The target is the ferric uptake regulation protein from Thermodesulfobacteriota.

Target sequence: MDLEKELEEKRALLKEKGIVLTTPRLIILEYLLEHRIHPTAEEIYQALKKRFPSLSLASIYNTLKLFTQLGIVVEFAIDKDKARYDINTNPHAHFKCLHCGQIYDLFNIPLPNYEELEGHKILMAQLYFYGICQRCLKER

Starting minibinder sequence: GKKMTKEEAKKEIEEFLKKLPDKKGSPDYYLLQELLFDVEDGFEALENYPQKGISEDIYKELDEIIKKAKEVLSQ

The predicted pose of the binder on its target:
């Protein structure tokens, strides 16, 4: 993984769209690139608040909304009552283990890609799987 | 209580800024300016995330921002 190249790609996208990369926005972007754990906003806040005491929960929510609108991150709803965020915007599926709660990327699954279905314009499609991960299946 | 509004919170901090003896170069001035931006962020987040749990957390954070601003002037 070339973190600096990915960071520069995301910076260039933001600059192209006329978006200022403020210090909070940069901190959050770097966190997402370094830690590909599909975090919630609250998880980002807990991870960063001690290092960056001026970073507010509100600014994290606002930054994630902005990044989602710009296509910098993908917001997904594999957890019913909270959103999670994926910096990898290439289309792929997600799997959640119902035993350990770990969320995995599934890159080798062909995804259907429709712009229209039965007269409905499709703006977004996401594919989730729920089950028992390989690690939990081996557990005694 | 009554939940604070954006206008009330901004007005309170802006009044604090007027009370500083030297507005440029002062650490207190920059702290109050930062808190004013944090108020704007808080109300933007409330608009974007009206969900009960999230909004309650954001209002709690906004209360702490006003408390910090008051502490700047009590020095």
């Amino acid at each position: 993984m070339d973190l600096e190249k990915e960071l520069e790609e995301k910076r260039a996208l933001l600059k192209e769209k006329g978006i200022v990369l403020t210090t909070p926005r940069l901190i959050i972007l770097e966190y997402l690139l370094e830690h590909r754990i599909h975090p919630t906003a609250e998880e980002i806040y807990q991870a960063l608040k001690k290092r960056f005491p001026s970073l507010s929960l509100a600014s994290i929510y606002n930054t994630l909304k902005l990044f989602t609108q710009l296509g910098i991150v993908v917001e997904f709803a594999i957890d019913k009552d909270k959103a999670r965020y994926d910096i990898n915007t290439n289309p792929h599926a997600h799997f959640k283990c119902l035993h350990c709660g770990q969320i995995y990327d599934l890159f080798n699954i062909p995804l259907p890609n429709y712009e229209e279905l039965e007269g409905h314009k499709i703006l977004m499609a996401q594919l989730y799987f729920y089950g028992i991960c390989q690690r939990c299946l081996k557990e005694r | 209580g009554k939940k604070m509004t954006k206008e009330e919170a901004k007005k309170e901090i802006e009044e604090f800024l007027k009370k500083l003896p030297d507005k440029k170069g002062s650490p207190d001035y920059y702290l109050l300016q930062e808190l004013l931006f944090d108020v704007e962020d808080g109300f933007e987040a409330l608009e974007n995330y009206p969900q009960k749990g999230i909004s309650e957390d954001i209002y709690k954070e906004l209360d702490e921002i006003i408390k910090k601003a008051k502490e700047v002037l009590s020095q």

All structures and binding changes described here are computational predictions, not experimental observations.

What does E44N+I54M do to the starting binder? Predicted affinity decreases, so the starting design remains the current lead. Originally, E44 in the binder's second helix rests against target N62, and I54 in its third helix against target Y61. The candidate cannot be placed reliably on the target. Shortening the glutamate or swapping branched isoleucine for flexible methionine may loosen the fit, but the two effects cannot be separated.

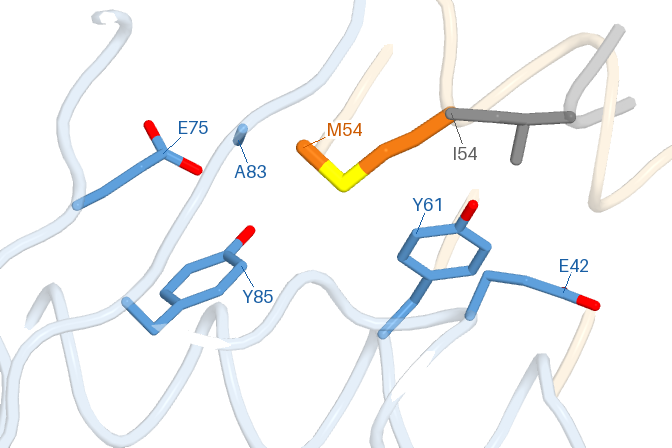
I54M is shown with target E42, Y61, E75, A83 and Y85, with the old side chain in gray, the new one in orange and target residues in blue. The close-ups each come from a single predicted structure, whose polar contacts are dashed; the discussion ignores those that don't recur across predictions.

How does D38N+D57P fare? It comes out far ahead in the prediction and becomes the current lead. In the second helix, binder D38 has no stable contact, whereas N38 grazes target S54 and S56. In the third, binder P57 keeps the aspartate's faint contact with target L57 and also brushes target E42. Meanwhile, binder N48 loses its hydrogen bond to target N62, and binder I58 its packing against target L57 and A58. These contacts do not explain the gain. Removing negative charge, particularly near target E42, may help.

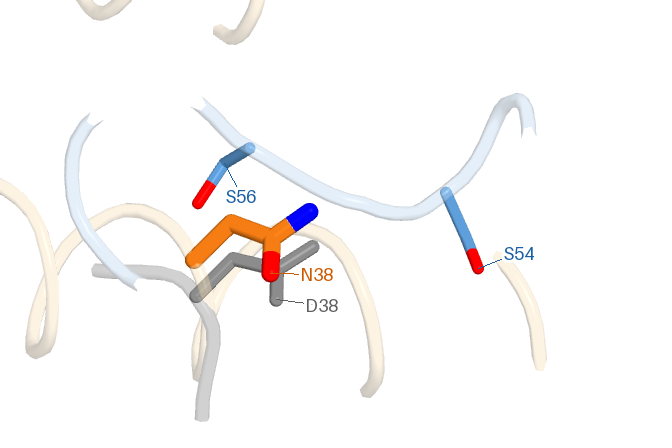
D38N is shown with target S54 and S56.

What follows from A45V+E61V? This candidate is expected to be a much weaker binder, and is dropped. In the current lead, binder A45 sits against target A58, and its backbone hydrogen-bonds to target N62. Binder E61 lies against target S56 and L57 and hydrogen-bonds to the backbone of target L57 and A58. Those two residues begin a helix, where exposed backbone NH groups suit a carboxylate. The candidate has no dependable bound structure, plausibly because valine cannot make those side-chain bonds at 61, crowds position 45, or both.

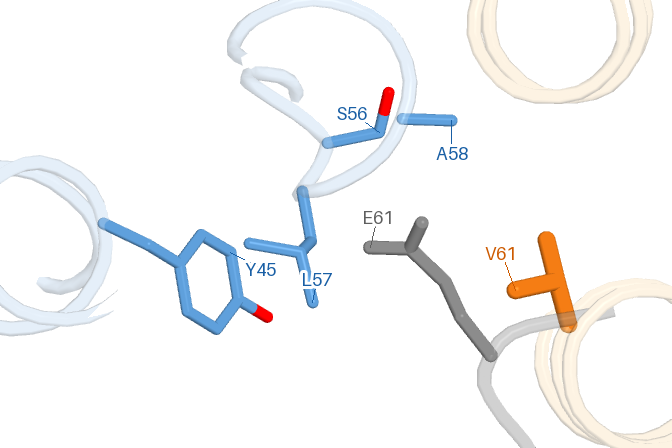
E61V is laid onto the earlier design's pose, beside target Y45, S56, L57 and A58.

What about I54Y alone? Predicted affinity decreases sharply, and the isoleucine stays. Binder I54 packs against the ring of target Y61, but with tyrosine no convincing binding arrangement emerges. Although aromatic rings can stack, this spot probably lacks room for a larger, rigid side chain.

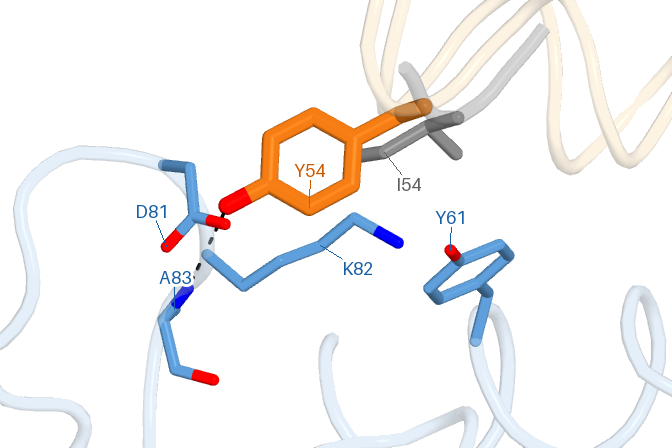
I54Y is shown with target Y61, D81, K82 and A83.

How does P21S+P57A compare with the current lead? It is expected to be a stronger binder, and both mutations are kept. Binder position 21, in a loop, makes no lasting contact with either side chain. Binder A57 still grazes target L57 but no longer target E42. Elsewhere, binder N48 regains its hydrogen bond to target N62, while binder E34 and Y49 pick up packing against target S54 and K65, respectively. Alanine suits a helix better than proline and may steady the interface, though neither mutation is tested alone.

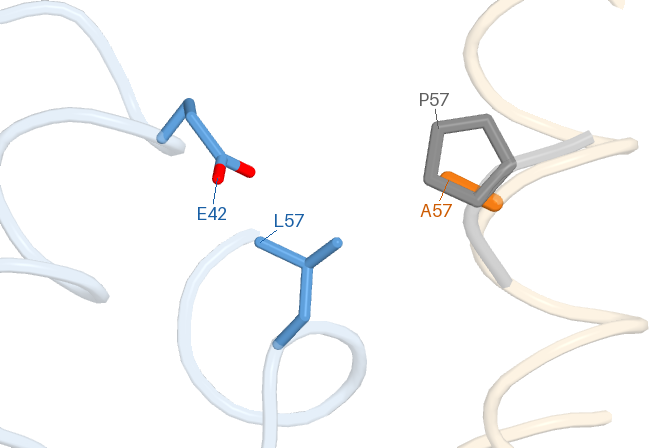
P57A is shown with target E42 and L57.

Where does E44V+E61T land? It comes out far behind in the prediction and is set aside. The mutations replace the binder glutamates that meet target N62 and the start of the target helix, and the binder's placement becomes uncertain. Threonine can form hydrogen bonds but is probably too short to reach the backbone of target L57 and A58. Both new residues are also beta-branched, which helices tend to disfavor.

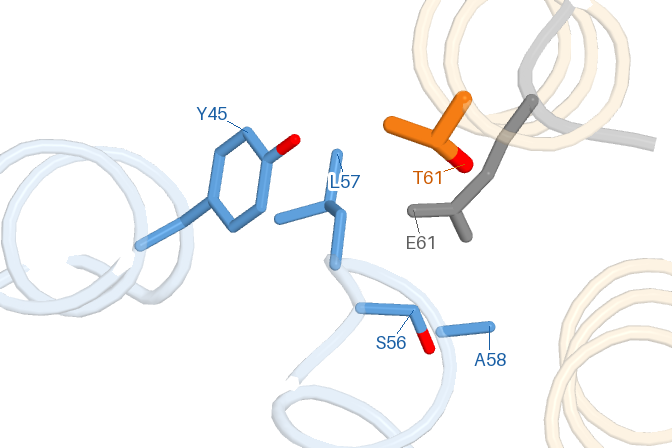
E61T is shown with target Y45, S56, L57 and A58.

What is the effect of D41S+E61W? Predicted affinity decreases greatly, so the current lead stands. There, binder D41 in the second helix rests on target S59 and hydrogen-bonds through its own backbone to target N62. The candidate yields no trustworthy complex. Serine could in principle keep that backbone bond, while bulky tryptophan cannot accept hydrogen bonds as glutamate does. That casts suspicion on E61W without clearing D41S.

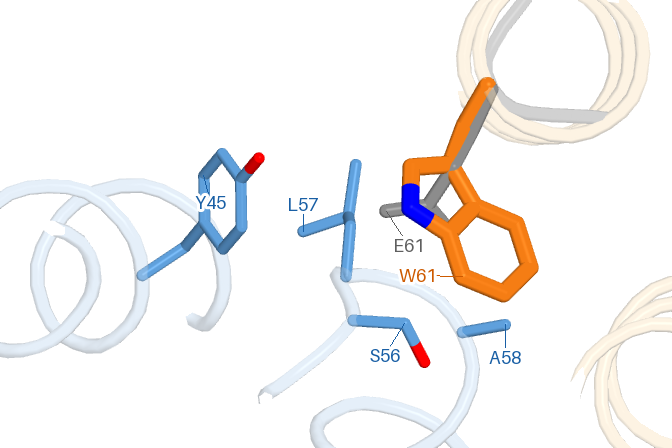
E61W is laid onto the earlier design's pose, beside target Y45, S56, L57 and A58.

What happens with F37E? Predicted affinity increases, making this candidate the current lead. Neither phenylalanine nor glutamate at this position in the binder's second helix touches the target consistently, so contacts offer no explanation. A charged, helix-friendly residue may suit the binder's surface better, or may attract the target from a distance.

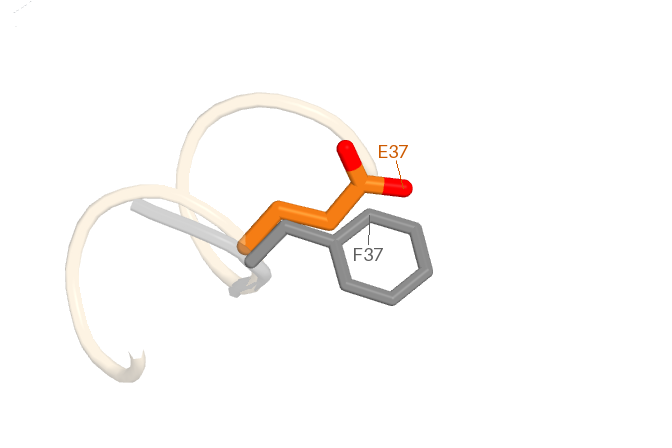
F37E is shown with no target residue close enough to be drawn.

How does Y49E+E61D turn out? The prediction puts it far behind, and it is discarded. Binder Y49, in a loop, lies against target Y61 and K65 and hydrogen-bonds to the backbone of target Y61. Glutamate offers neither its ring nor its hydroxyl. Aspartate at binder position 61 keeps the charge but shortens the reach. Either change could explain why the candidate finds no well-defined position on the target.

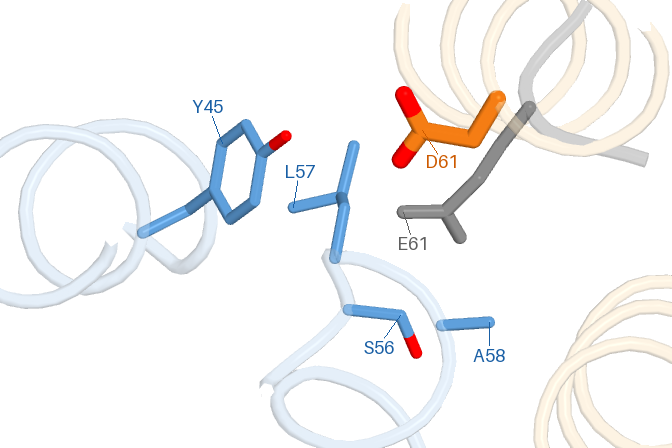
E61D is shown with target Y45, S56, L57 and A58.

What does E34L+E61Q bring? A much weaker binder is expected, and neither mutation is kept. Binder L34, like the glutamate in the current lead, only skims target S54. Binder Q61 still packs against target S56 and L57 and bonds to the L57 backbone, but trades the backbone bond to target A58 for a hydrogen bond to target Y45. Binder D41 also gains a hydrogen bond to target S59. A charged group at the start of the target helix may be worth more than these new bonds, although the leucine could also be responsible.

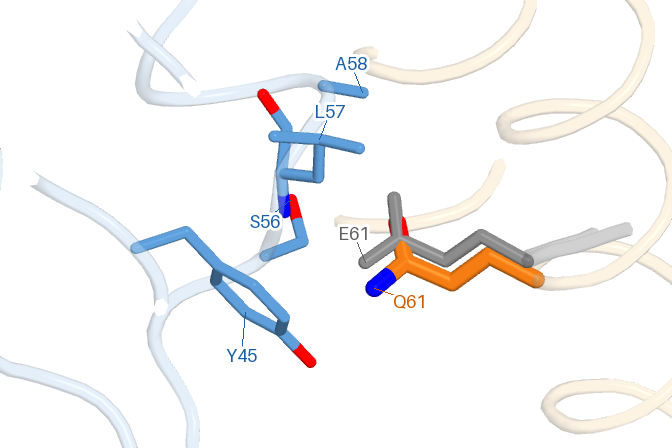
E61Q is shown with target Y45, S56, L57 and A58.

How does the binder respond to D41K+N48A? Its predicted affinity decreases steeply, leaving the current lead in place. Binder N48 hydrogen-bonds to target N62 and leans on target K65, and alanine removes its amide. Lysine puts a long, positive side chain where binder D41 meets target S59. Either could disturb the fit, but the modelled complex is too uncertain to show new contacts.

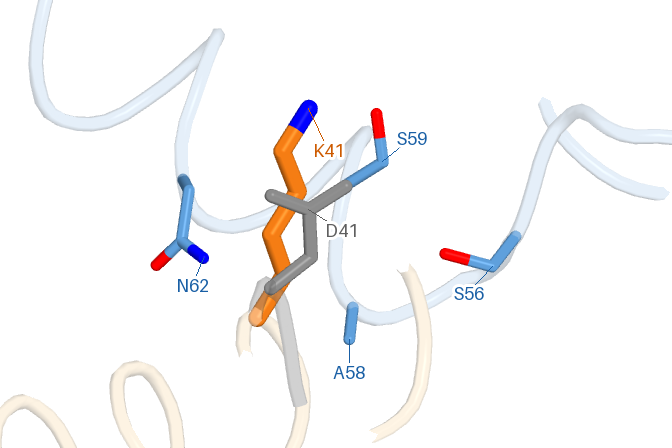
D41K is shown with target S56, A58, S59 and N62.

What does A45Q do on its own? It comes out far behind in the prediction, so alanine is retained. Binder A45 lies against target A58, close enough for its backbone to bond to target N62, whereas the glutamine candidate cannot be positioned with confidence. The likely cause is too little space, which also fits the earlier candidate containing A45V.

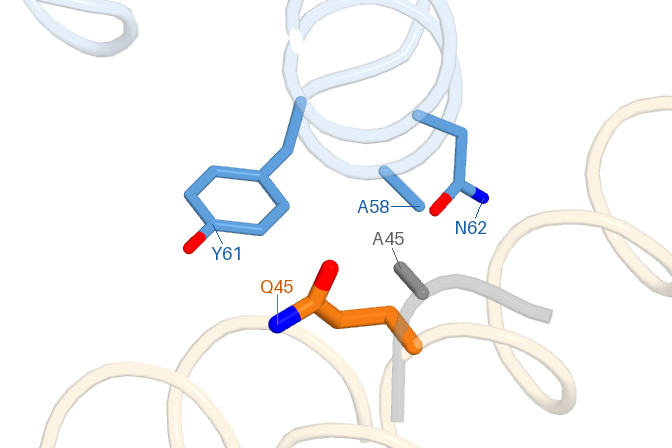
A45Q is shown with target A58, Y61 and N62.

How does E34Y compare? It is expected to be a far weaker binder and is not carried forward. Binder E34 only brushes target S54, while tyrosine packs against it and hydrogen-bonds to its backbone. However, binder D41 loses its packing against target S59. The new contact may shift the binder away from a better fit. Losing the negative charge may also matter, as it might have with E34L.

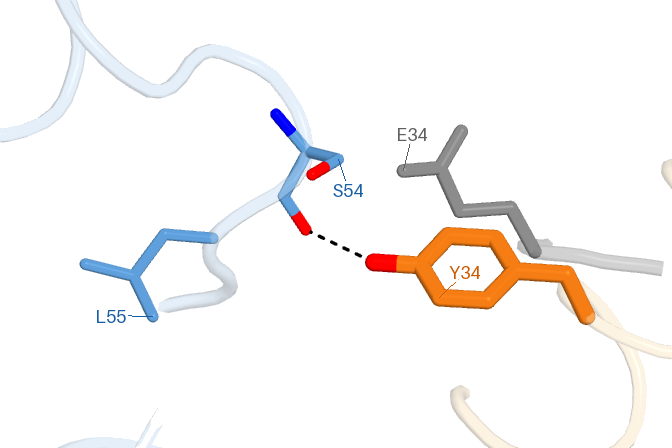
E34Y is shown with target S54 and L55.

What comes of D41L+E44K? Predicted affinity decreases by a wide margin, and the candidate is dropped. The acidic binder residues facing target S59 and N62 become hydrophobic and positive, respectively, and no reliable binding mode remains. Leucine may suit this polar patch poorly, and lysine may be repelled by target K65, but neither effect is isolated.

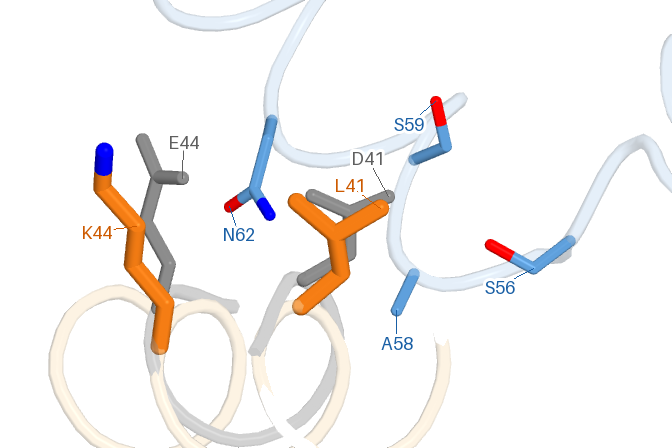
D41L+E44K is shown with target S56, A58, S59 and N62.

Where does I54M+E61K stand? Far behind the current lead in the prediction, so it is not adopted. Methionine replaces the isoleucine against target Y61, and lysine reverses the charge facing the backbone of target L57 and A58. The new contacts cannot be established. Lysine is a poor partner for backbone NH groups, but I54M, also present in the first candidate, may share the blame.

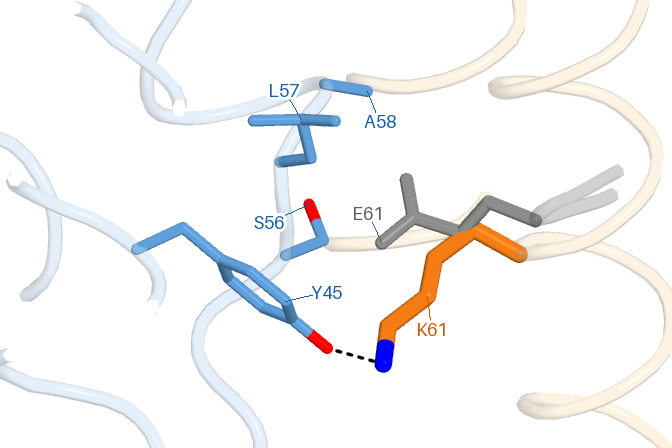
E61K is shown with target Y45, S56, L57 and A58.

What is the result of I54V? Predicted affinity is essentially unchanged, and the current lead keeps its isoleucine. Valine preserves the packing against target Y61. Together with I54Y, this suggests that the site accommodates a compact, branched hydrophobic residue more readily than a large ring.

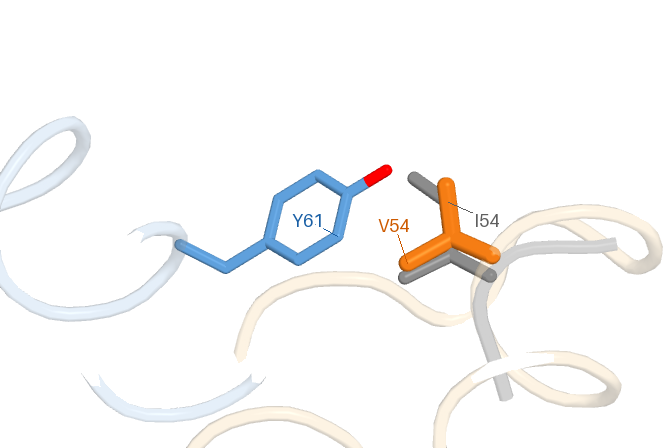
I54V is shown with target Y61.

The best design overall carries P21S+F37E+D38N+D57A and is expected to be a much stronger binder than the starting design, with a confidently predicted interface.

Final sequence: GKKMTKEEAKKEIEEFLKKLSDKKGSPDYYLLQELLENVEDGFEALENYPQKGISEAIYKELDEIIKKAKEVLSQ

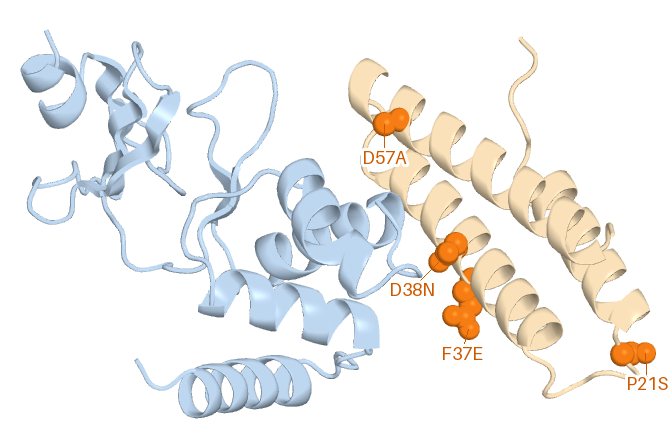
The whole final complex is shown with the target in pale blue, the binder in pale orange and the side chains that differ from the start as orange spheres.

The predictions favor keeping the original residues that face the target from S56 to K65. Binder E61 supplies a long, acidic side chain for the backbone of target L57 and A58. Every candidate replacing it falls far behind, though each also carries a second mutation. Binder A45 appears to need a small side chain against target A58, while acidic D41 and E44 and polar N48 on the binder gather around target N62. Target Y61 is met by the binder's aromatic Y49 and branched, hydrophobic I54 and I58, with valine tolerated at 54 and position 58 untested.

The predicted gains come from mutations outside this core, at positions with little or no target contact. The predictions argue against added bulk at binder positions 45 and 54, tyrosine at 34, and combinations that strip acidic or hydrogen-bonding side chains from the core.